# A Designed Minibinder Against a Bacterial Cupin

## The starting design

The target is a cupin from a Porticoccaceae bacterium, a member of a protein family known for its compact β-barrel fold. The chain shown may be one domain of the full protein.

Target sequence: MQVINLNEKFNLFSEQWSPKIIATLNDHHFKVAKIQGEFVSHKHEDSDEAFIVLKGEMFIESPEQTIKIQEGEMCVVDKNTIHKPFALSECWIMLVELAGTVNTGDSNSANLESTAGSKI

The binder is a minibinder of 71 residues. The positions examined below lie mostly in three of its segments: helix 1, near the N-terminus; strand 1, which includes residues 23 to 25; and strand 2, which includes residue 34.

Starting binder sequence: MSAKDEKKVFDVMEELGYKGFNGLAYKDGLLTMQFSADYEQFPSGTIEEIHERLAERIPELKDIRIRVVFR

In silico complex, binder last:
């Protein structure tokens, strides 16, 4: 078993909106990402997705509401829920989701690259 | 409402000391303000104070109705 230092993992990359896989638990990935600005509205039809804020704050906009998640807080977005993550300043997050989940979900935006994440 | 205006609402609530405020929705002049179900109910007059402070920071909210929910 390995101890994972989250700050060390965040020091390995600077790209925003580019989730990095840091661990696997059964059929789920733990991913870390730096986010700033707005992402595309999307949903994951078949799986839930957890957002955990490690530094800063983020917001998730859905048709029903906008929520704020600050440092030390988390939120689970249920499957098949349209949502748009955003942050006005750079925010460090962890994602927990099924392996192979693509960050753009069901979105077909040509201006954003889809990724399931790179292992680091 | 814009993402910047939404952030201003959250900032005002933090300034007022409302730790349990964690979500909002705005539609047809109704601002729905979500608080954690783990937090206590408000003293009388609280919604009026919130509205005044929001309107000072975000003029578009001057003529709104406010609804509070606990989730």
């Amino acid at each position: 078993m390995q101890v994972i230092n989250l700050n060390e993992k965040f020091n390995l990359f600077s790209e925003q909106w580019s989730p990095k896989i840091i661990a696997t638990l059964n059929d789920h990935h733990f991913k870390v990402a730096k986010i700033q600005g707005e992402f595309v509205s999307h949903k994951h039809e078949d799986s839930d997705e957890a957002f955990i804020v490690l530094k800063g704050e983020m917001f998730i906009e859905s048709p029903e509401q906008t929520i704020k998640i600050q440092e030390g807080e988390m939120c689970v977005v249920d499957k098949n829920t349209i949502h748009k993550p955003f942050a006005l300043s750079e925010c460090w997050i962890m994602l927990v989701e099924l392996a192979g989940t693509v960050n753009t979900g069901d979105s077909n935006s040509a201006n954003l690259e889809s990724t399931a994440g790179s292992k680091i | 409402m814009s993402a910047k205006d939404e952030k201003k609402v959250f900032d005002v609530m933090e300034e007022l000391g409302y730790k349990g405020f964690n979500g909002l929705a705005y539609k047809d002049g109704l601002l729905t303000m979500q608080f954690s179900a783990d937090y206590e109910q408000f003293p009388s007059g609280t919604i009026e104070e919130i509205h005044e402070r929001l309107a000072e920071r975000i003029p578009e909210l001057k003529d709104i109705r406010i609804r509070v929910v606990f989730r």

Every structure, contact and ranking here is a computed prediction, not a measurement, and any of them may be wrong. The starting design has no reliably predicted placement on the cupin, so its contacts cannot be described residue by residue. It serves as the first baseline. Each variant is compared with the baseline of the moment, and a variant that ranks higher replaces it.

## Helix 1 and the first two strands

The first variant, K7Q/Q34N, changes one residue in helix 1 and one in strand 2. Lys7 carries a positive charge and Gln34 is polar and neutral; neither has a dependable contact with the target in the baseline. The variant ranks lower, and the baseline stays. Gln7 and Asn34 have no dependable contacts either, so the structures do not explain the drop. What can be said is that the pair removes a positive charge and shortens a polar side chain, and the two effects cannot be separated.

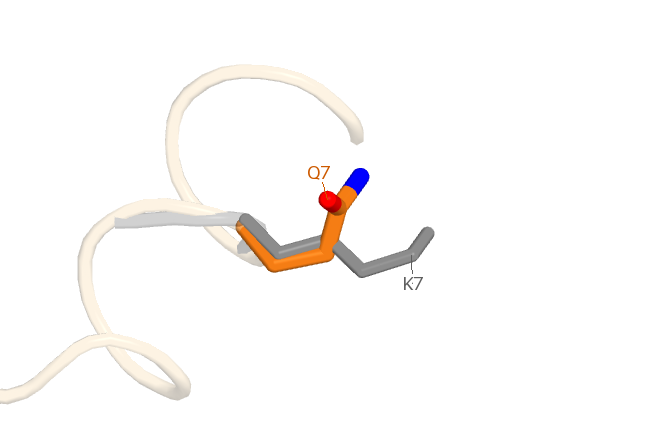
Close-up of K7Q, with the old side chain in gray and the new one in orange; the old binder is laid onto the new pose, and no target residue is close enough to be drawn. Dashes in these pictures mark polar contacts in a single prediction; some don't hold up in repeat predictions, and the text doesn't count them.

The next variant, L24V, trims a nonpolar side chain in strand 1. Leu24 has no reliably placed partner on the cupin beforehand. This variant also ranks lower than the baseline, which is kept. Val24 is still nonpolar but smaller, and it too lacks a trustworthy placement. Lost bulk may matter, though no contact is available to confirm it.

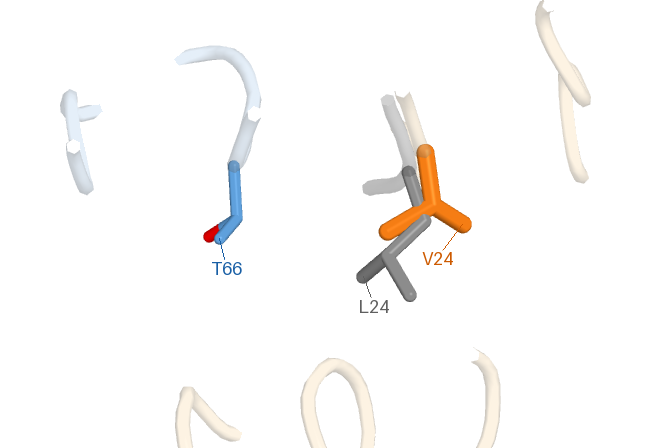
Close-up of L24V, with target residue Thr66 drawn.

F10M/Q34M places methionine at two positions, replacing an aromatic residue in helix 1 and a polar one in strand 2. Neither Phe10 nor Gln34 has a well-defined contact in the baseline. The result ranks lower, so the baseline is unchanged. With both methionines also lacking a confident placement, the contacts give no reason, and the loss cannot be assigned to either change.

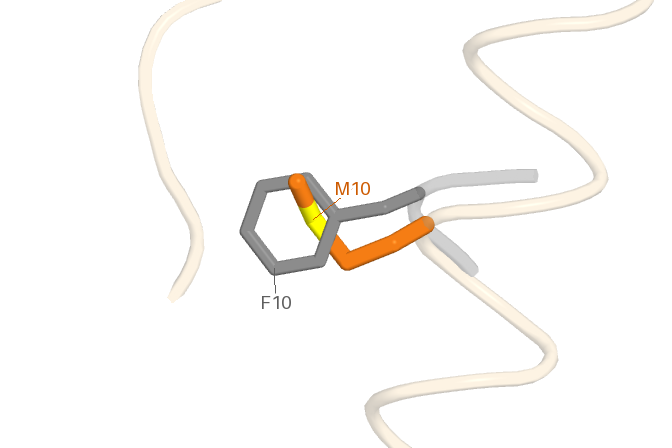
Close-up of F10M, with the old binder laid onto the new pose; no target residue is close enough to be drawn.

L24F/A25N works on two neighboring residues of strand 1. Leu24 gains an aromatic ring in place of its branched chain, and the small Ala25 becomes a polar asparagine. Neither original residue has a dependable contact to lose. The variant ranks far higher and becomes the baseline. The binder now has a predicted placement with definite contacts: Phe24 packs against the target's Thr66 and forms a backbone-to-backbone hydrogen bond with it, while the Asn25 side chain hydrogen-bonds to the backbone of Pro63 and Glu64 and packs against Glu64. An aromatic surface beside a polar side chain plausibly suits this edge of the cupin, but the two changes arrive together and share the credit.

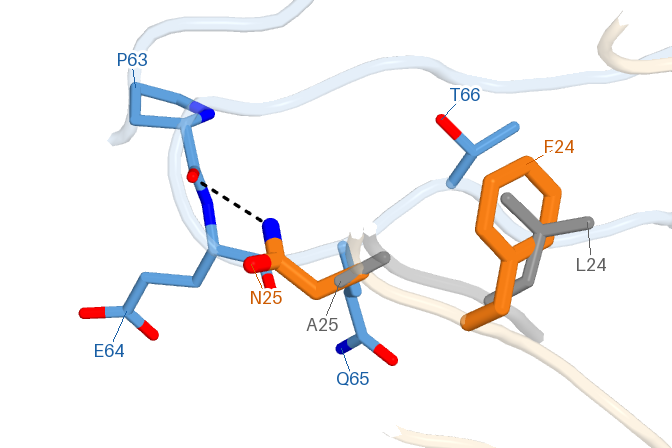
Close-up of L24F and A25N, with target residues Pro63, Glu64, Gln65 and Thr66 drawn.

## The face of helix 1

F10D replaces an aromatic residue of helix 1 with an acidic one. In the new baseline, Phe10 packs against a group of target residues: Phe59, Thr66, Ile67 and Lys68. The variant ranks far lower, and the baseline is retained. Asp10 has no reliably predicted contacts. The likely reason is that a small, charged side chain cannot replace a large nonpolar ring next to Phe59 and Ile67.

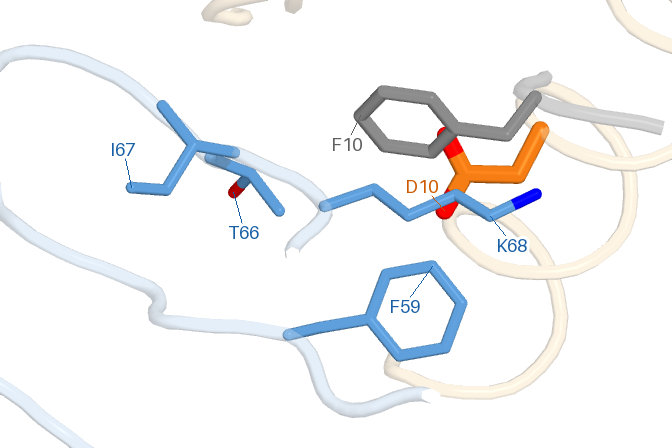
Close-up of F10D, with the variant laid onto the earlier design's pose and target residues Phe59, Thr66, Ile67 and Lys68 drawn.

A3R/I58F combines a change at the start of helix 1 with one in a distant loop. Ala3 packs against the target's Glu38 and Phe86, whereas Ile58 has no steady contact with the cupin. This variant, too, ranks far lower and is not carried forward. Neither Arg3 nor Phe58 has a dependable placement. A long, charged arginine may be too large for the space that alanine occupies, but the phenylalanine at position 58 could equally be responsible.

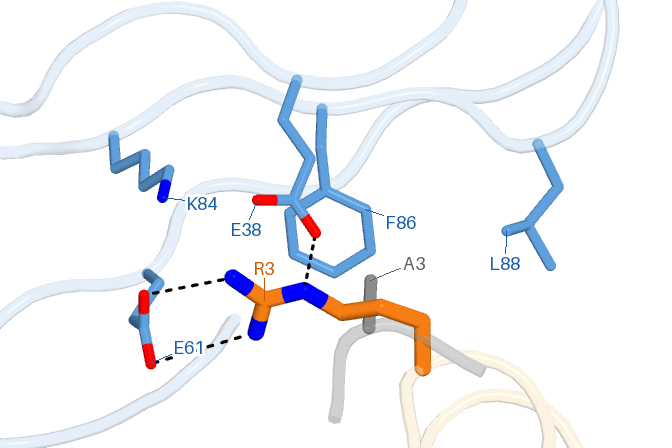
Close-up of A3R, with target residues Glu38, Glu61, Lys84, Phe86 and Leu88 drawn.

## Residue 23, the start of the helix, and strand 2

G23A adds a single methyl group in strand 1, just before Phe24. Gly23 makes only slight contact with the target's Thr66 and Ile67. The change ranks higher, and the baseline now carries Ala23. The new side chain packs against Gln65. A modest gain in contact surface, where glycine has no side chain to offer, is a reasonable explanation.

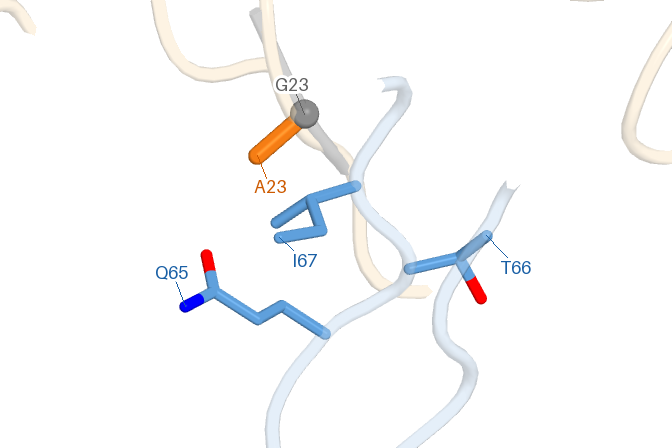
Close-up of G23A, with target residues Gln65, Thr66 and Ile67 drawn.

A3P/E6I returns to helix 1. Ala3 rests against Glu38 and Phe86. Glu6 hydrogen-bonds to Thr66 and packs against Thr66 and Phe86, but its negative charge also lies close to that of the target's Glu61. The double change ranks higher and is carried forward. Pro3 keeps the contacts of Ala3, while Ile6 packs against Phe59, Glu61, Thr66 and Phe86. Replacing a charge that faces a like charge with a nonpolar side chain probably helps, although the contribution of Pro3 is not isolated.

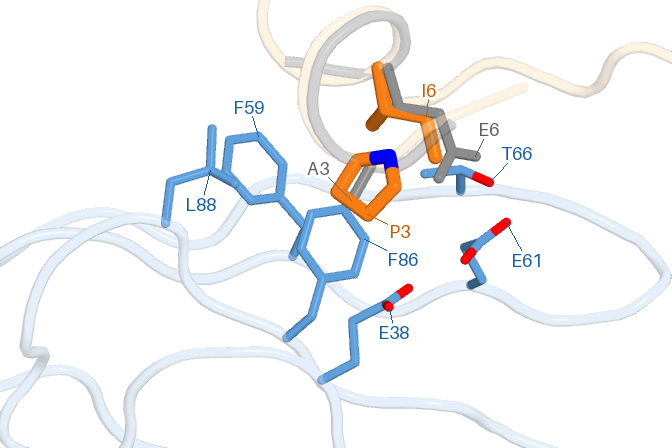
Close-up of A3P and E6I, with target residues Glu38, Phe59, Glu61, Thr66, Phe86 and Leu88 drawn.

In strand 2, Q34I exchanges a polar side chain for a nonpolar, branched one. Gln34 only grazes the target's Gln65. The variant ranks higher, and Ile34 enters the baseline. Its own contacts remain slight, now touching Glu64 as well as Gln65. Elsewhere, the binder's Arg71 gains a hydrogen bond to Gln65, while Glu14 loses a salt bridge with Lys68 and Ala23 loses its packing on Gln65. This mixture of gains and losses does not clearly account for the improvement.

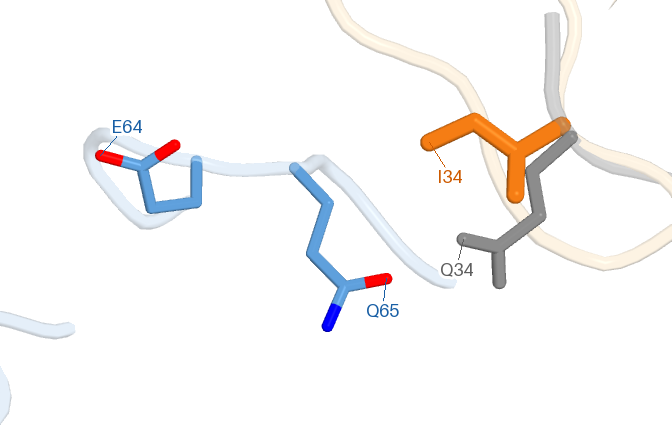
Close-up of Q34I, with target residues Glu64 and Gln65 drawn.

## The edge formed by strand 1

N25T keeps a polar side chain at position 25 but changes its shape and removes the amide. In the baseline, the Asn25 side chain hydrogen-bonds to the backbone of Glu64 and packs against Glu64 and Gln65. The variant ranks lower, leaving the baseline as it is. Thr25 still packs against Gln65, but the hydrogen bond and the contact with Glu64 are gone. The loss of that polar link is the likeliest cause.

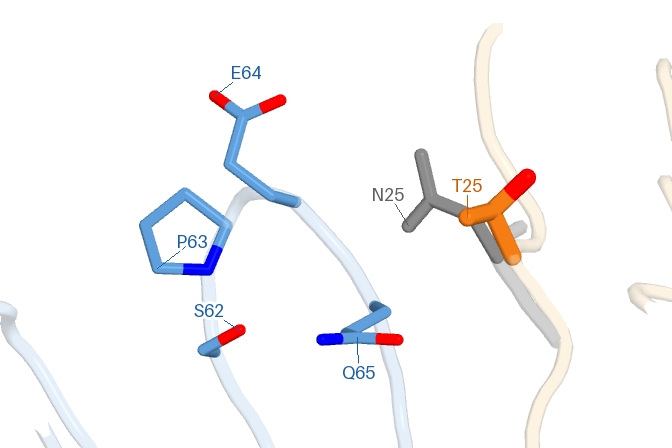
Close-up of N25T, with target residues Ser62, Pro63, Glu64 and Gln65 drawn.

K4R/F24N pairs a conservative swap in helix 1 with a switch from aromatic to polar in strand 1. Lys4 touches the target's Leu88 only lightly; Phe24 packs against Thr66 and shares a backbone-to-backbone hydrogen bond with it. The pair ranks far lower and is set aside. Arg4 keeps the same light touch on Leu88. Asn24 keeps the backbone hydrogen bond but not the packing on Thr66. Other contacts shift in both directions: Glu14 regains its salt bridge with Lys68, while Arg71 loses its hydrogen bond to Gln65. The missing aromatic ring is a plausible reason, but a double change cannot prove it.

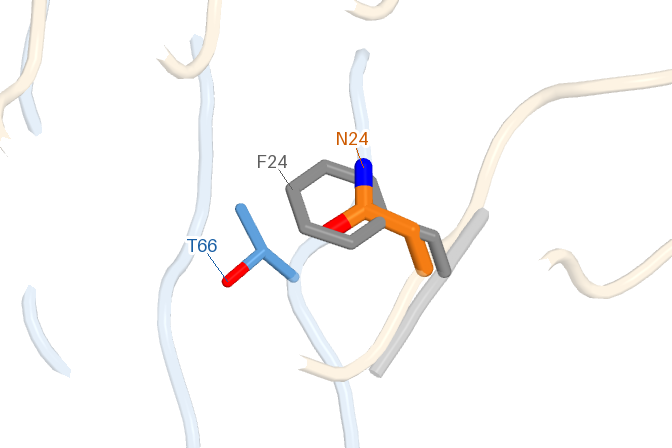
Close-up of F24N, with target residue Thr66 drawn.

F24A alters position 24 alone, cutting the side chain back to a methyl group. Phe24 has the same two interactions with Thr66 as before. The variant ranks far lower, and the baseline holds. Ala24 retains the backbone hydrogen bond but no longer packs against Thr66. Phe10 also loses its contacts with Thr66 and Ile67, despite a few gains elsewhere, including the Glu14 salt bridge with Lys68. The backbone bond therefore does not appear to be enough without a large side chain at this position.

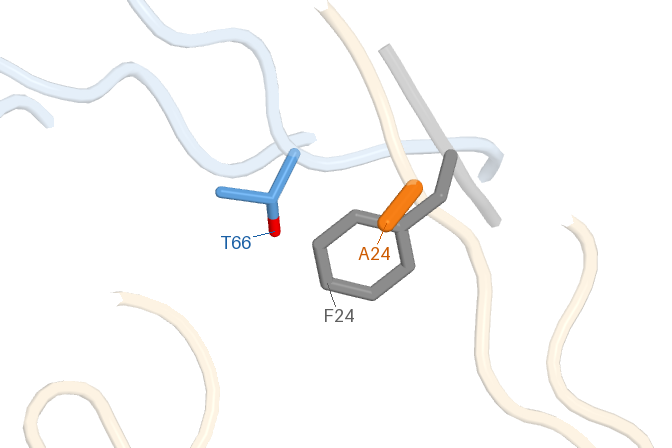
Close-up of F24A, with target residue Thr66 drawn.

## Helix 1 and strand 1 together

P3V/F10L changes two nonpolar residues of helix 1 to other nonpolar residues. Pro3 packs against Glu38 and Phe86, and Phe10 against Phe59, Thr66, Ile67 and Lys68. The variant ranks far lower and the baseline is kept. Neither Val3 nor Leu10 has a trustworthy placement. Leucine lacks the aromatic ring of Phe10, which may matter, but the effect of Val3 cannot be separated from it.

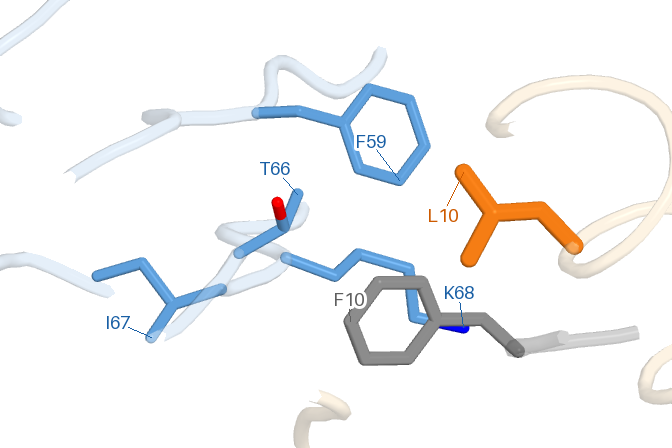
Close-up of F10L, with target residues Phe59, Thr66, Ile67 and Lys68 drawn.

I34L shifts the branching of a nonpolar side chain in strand 2. Ile34 touches Glu64 and Gln65 lightly. This variant ranks level with the baseline, which is not replaced. Leu34 makes the same light contacts, and its size and polarity are so similar that a near-equal result is unsurprising.

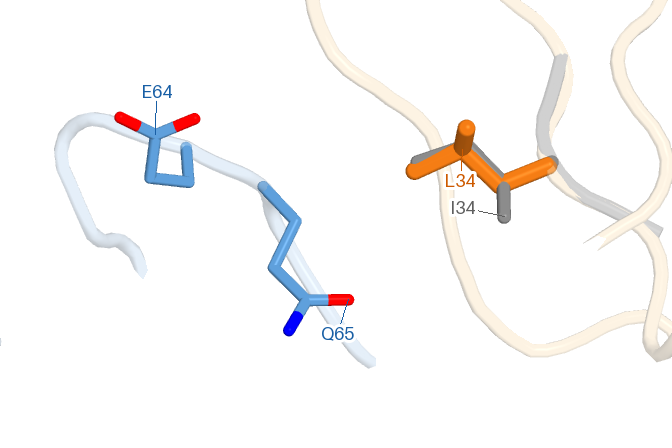
Close-up of I34L, with target residues Glu64 and Gln65 drawn.

F24Y adds a hydroxyl group to the aromatic ring that packs against Thr66. It neither gains nor loses rank in any meaningful way, and Phe24 stays in the baseline. Tyr24 preserves both the packing and the backbone hydrogen bond, although Ile6 loses its contact with Thr66. Keeping the aromatic ring probably explains why so little changes.

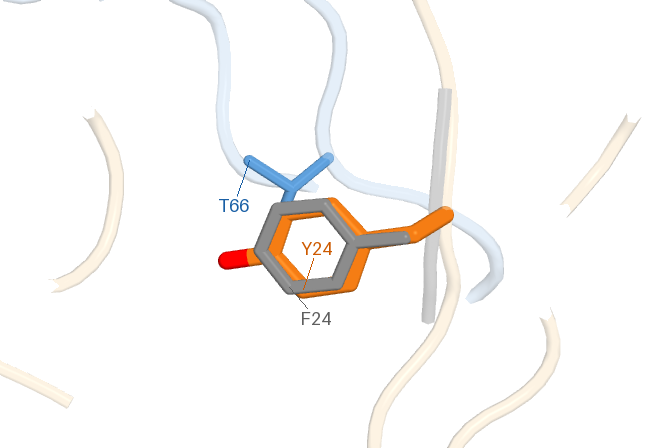
Close-up of F24Y, with target residue Thr66 drawn.

P3V/F24T tests valine at position 3 again, this time with a small polar residue at position 24. The baseline has Pro3 against Glu38 and Phe86, and Phe24 against Thr66. The pair ranks far lower and is not adopted. Val3 keeps both contacts of Pro3 and adds Leu88, while Thr24 keeps only the backbone hydrogen bond to Thr66. Arg71 also loses its hydrogen bond to Gln65. The contacts point toward the lost aromatic ring more than toward Val3, but they do not settle the matter.

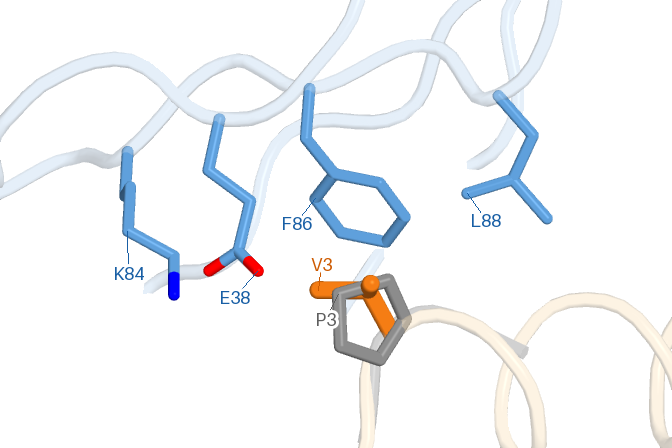
Close-up of P3V, with target residues Glu38, Lys84, Phe86 and Leu88 drawn.

K7Y puts an aromatic ring in place of a positive charge in helix 1. Lys7 forms a salt bridge with the target's Glu57 and packs against Phe59 and Leu88. The variant ranks far lower, and lysine remains. Tyr7 still packs against Phe59 and Leu88 but has no salt bridge, and Ile6 loses its contact with Glu61. Losing the charge that pairs with Glu57 is the likely cost.

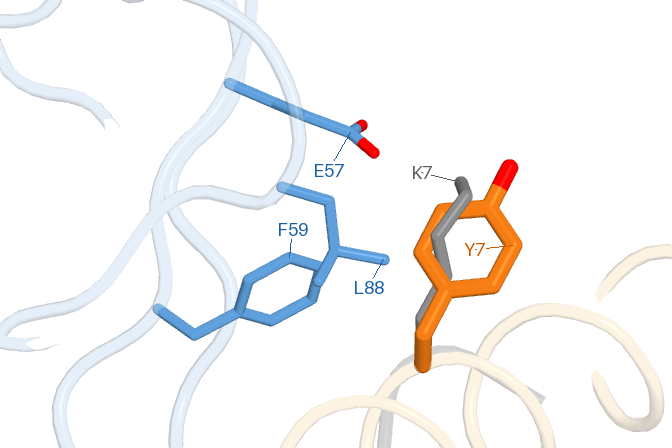
Close-up of K7Y, with target residues Glu57, Phe59 and Leu88 drawn.

F24L keeps a nonpolar side chain at position 24 but removes the ring that packs against Thr66. The variant ranks lower, and the baseline is unchanged. Leu24 keeps the backbone hydrogen bond without the packing, and Phe10 again loses contact with Thr66 and Ile67. Nonpolar character alone seems insufficient here; the aromatic ring appears to matter.

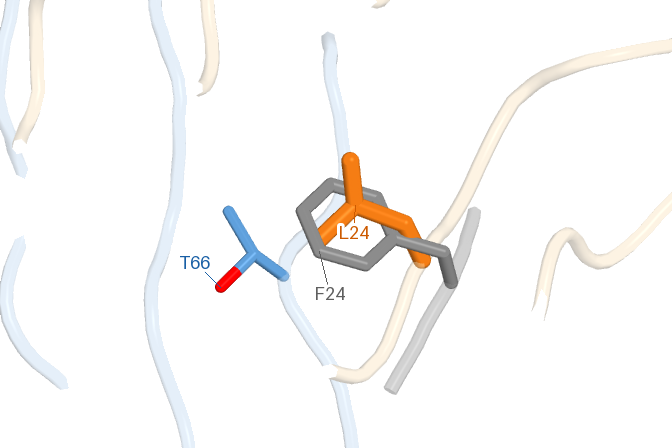
Close-up of F24L, with target residue Thr66 drawn.

## The final design

The best design overall is the baseline that contains A3P, E6I, G23A, L24F, A25N and Q34I. It ranks far higher than the starting design, and its interface is predicted with confidence.

Final binder sequence: MSPKDIKKVFDVMEELGYKGFNAFNYKDGLLTMIFSADYEQFPSGTIEEIHERLAERIPELKDIRIRVVFR

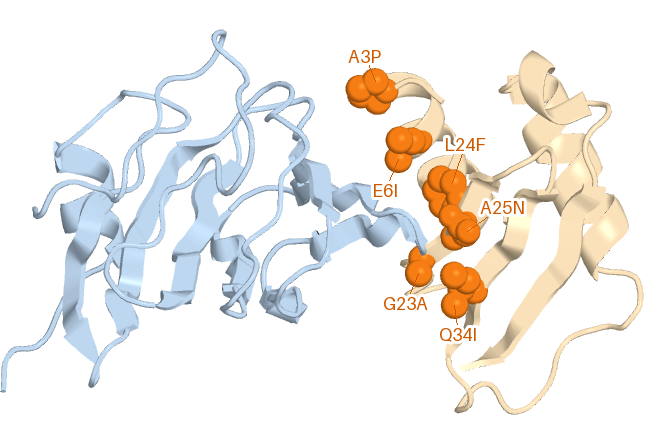
The whole final complex, with the target in pale blue, the binder in pale orange, and the side chains that differ from the start shown as orange spheres.

## What this target wants from a binder

The predictions favor a nonpolar helix face with one well-placed positive charge, set beside a strand that pairs with the target's edge.

On the helix, Phe10 covers Phe59, Thr66, Ile67 and Lys68. An acidic residue there is strongly disfavored; leucine and methionine also fare poorly, but only alongside other changes. Ile6 suits the area around Glu61, Thr66 and Phe86, where an acidic side chain would face Glu61, though its benefit is shared with Pro3. Lys7 is favored for its charge opposite Glu57, which tyrosine cannot replace. Position 3 accepts alanine or proline beside Glu38 and Phe86. Arginine and valine appear only in losing combinations, so the case against them is unproven.

On strand 1, position 24 calls for an aromatic side chain against Thr66. Phenylalanine and tyrosine rank about equally, leucine ranks lower and alanine far lower; the poor results with asparagine and threonine agree, but come from double changes. The backbone hydrogen bond to Thr66 survives even in the losing variants, so it is not sufficient by itself. At position 25, asparagine is preferred to threonine, probably for its side-chain hydrogen bond to the backbone of Glu64. Alanine is preferred to glycine at position 23.

In strand 2, isoleucine or leucine at position 34 is favored over glutamine, for reasons the contacts leave unclear. The final model also includes backbone pairing between Asn22 and Lys68 and a hydrogen bond from Arg71 to Gln65. Neither binder residue is varied here, so their importance remains open.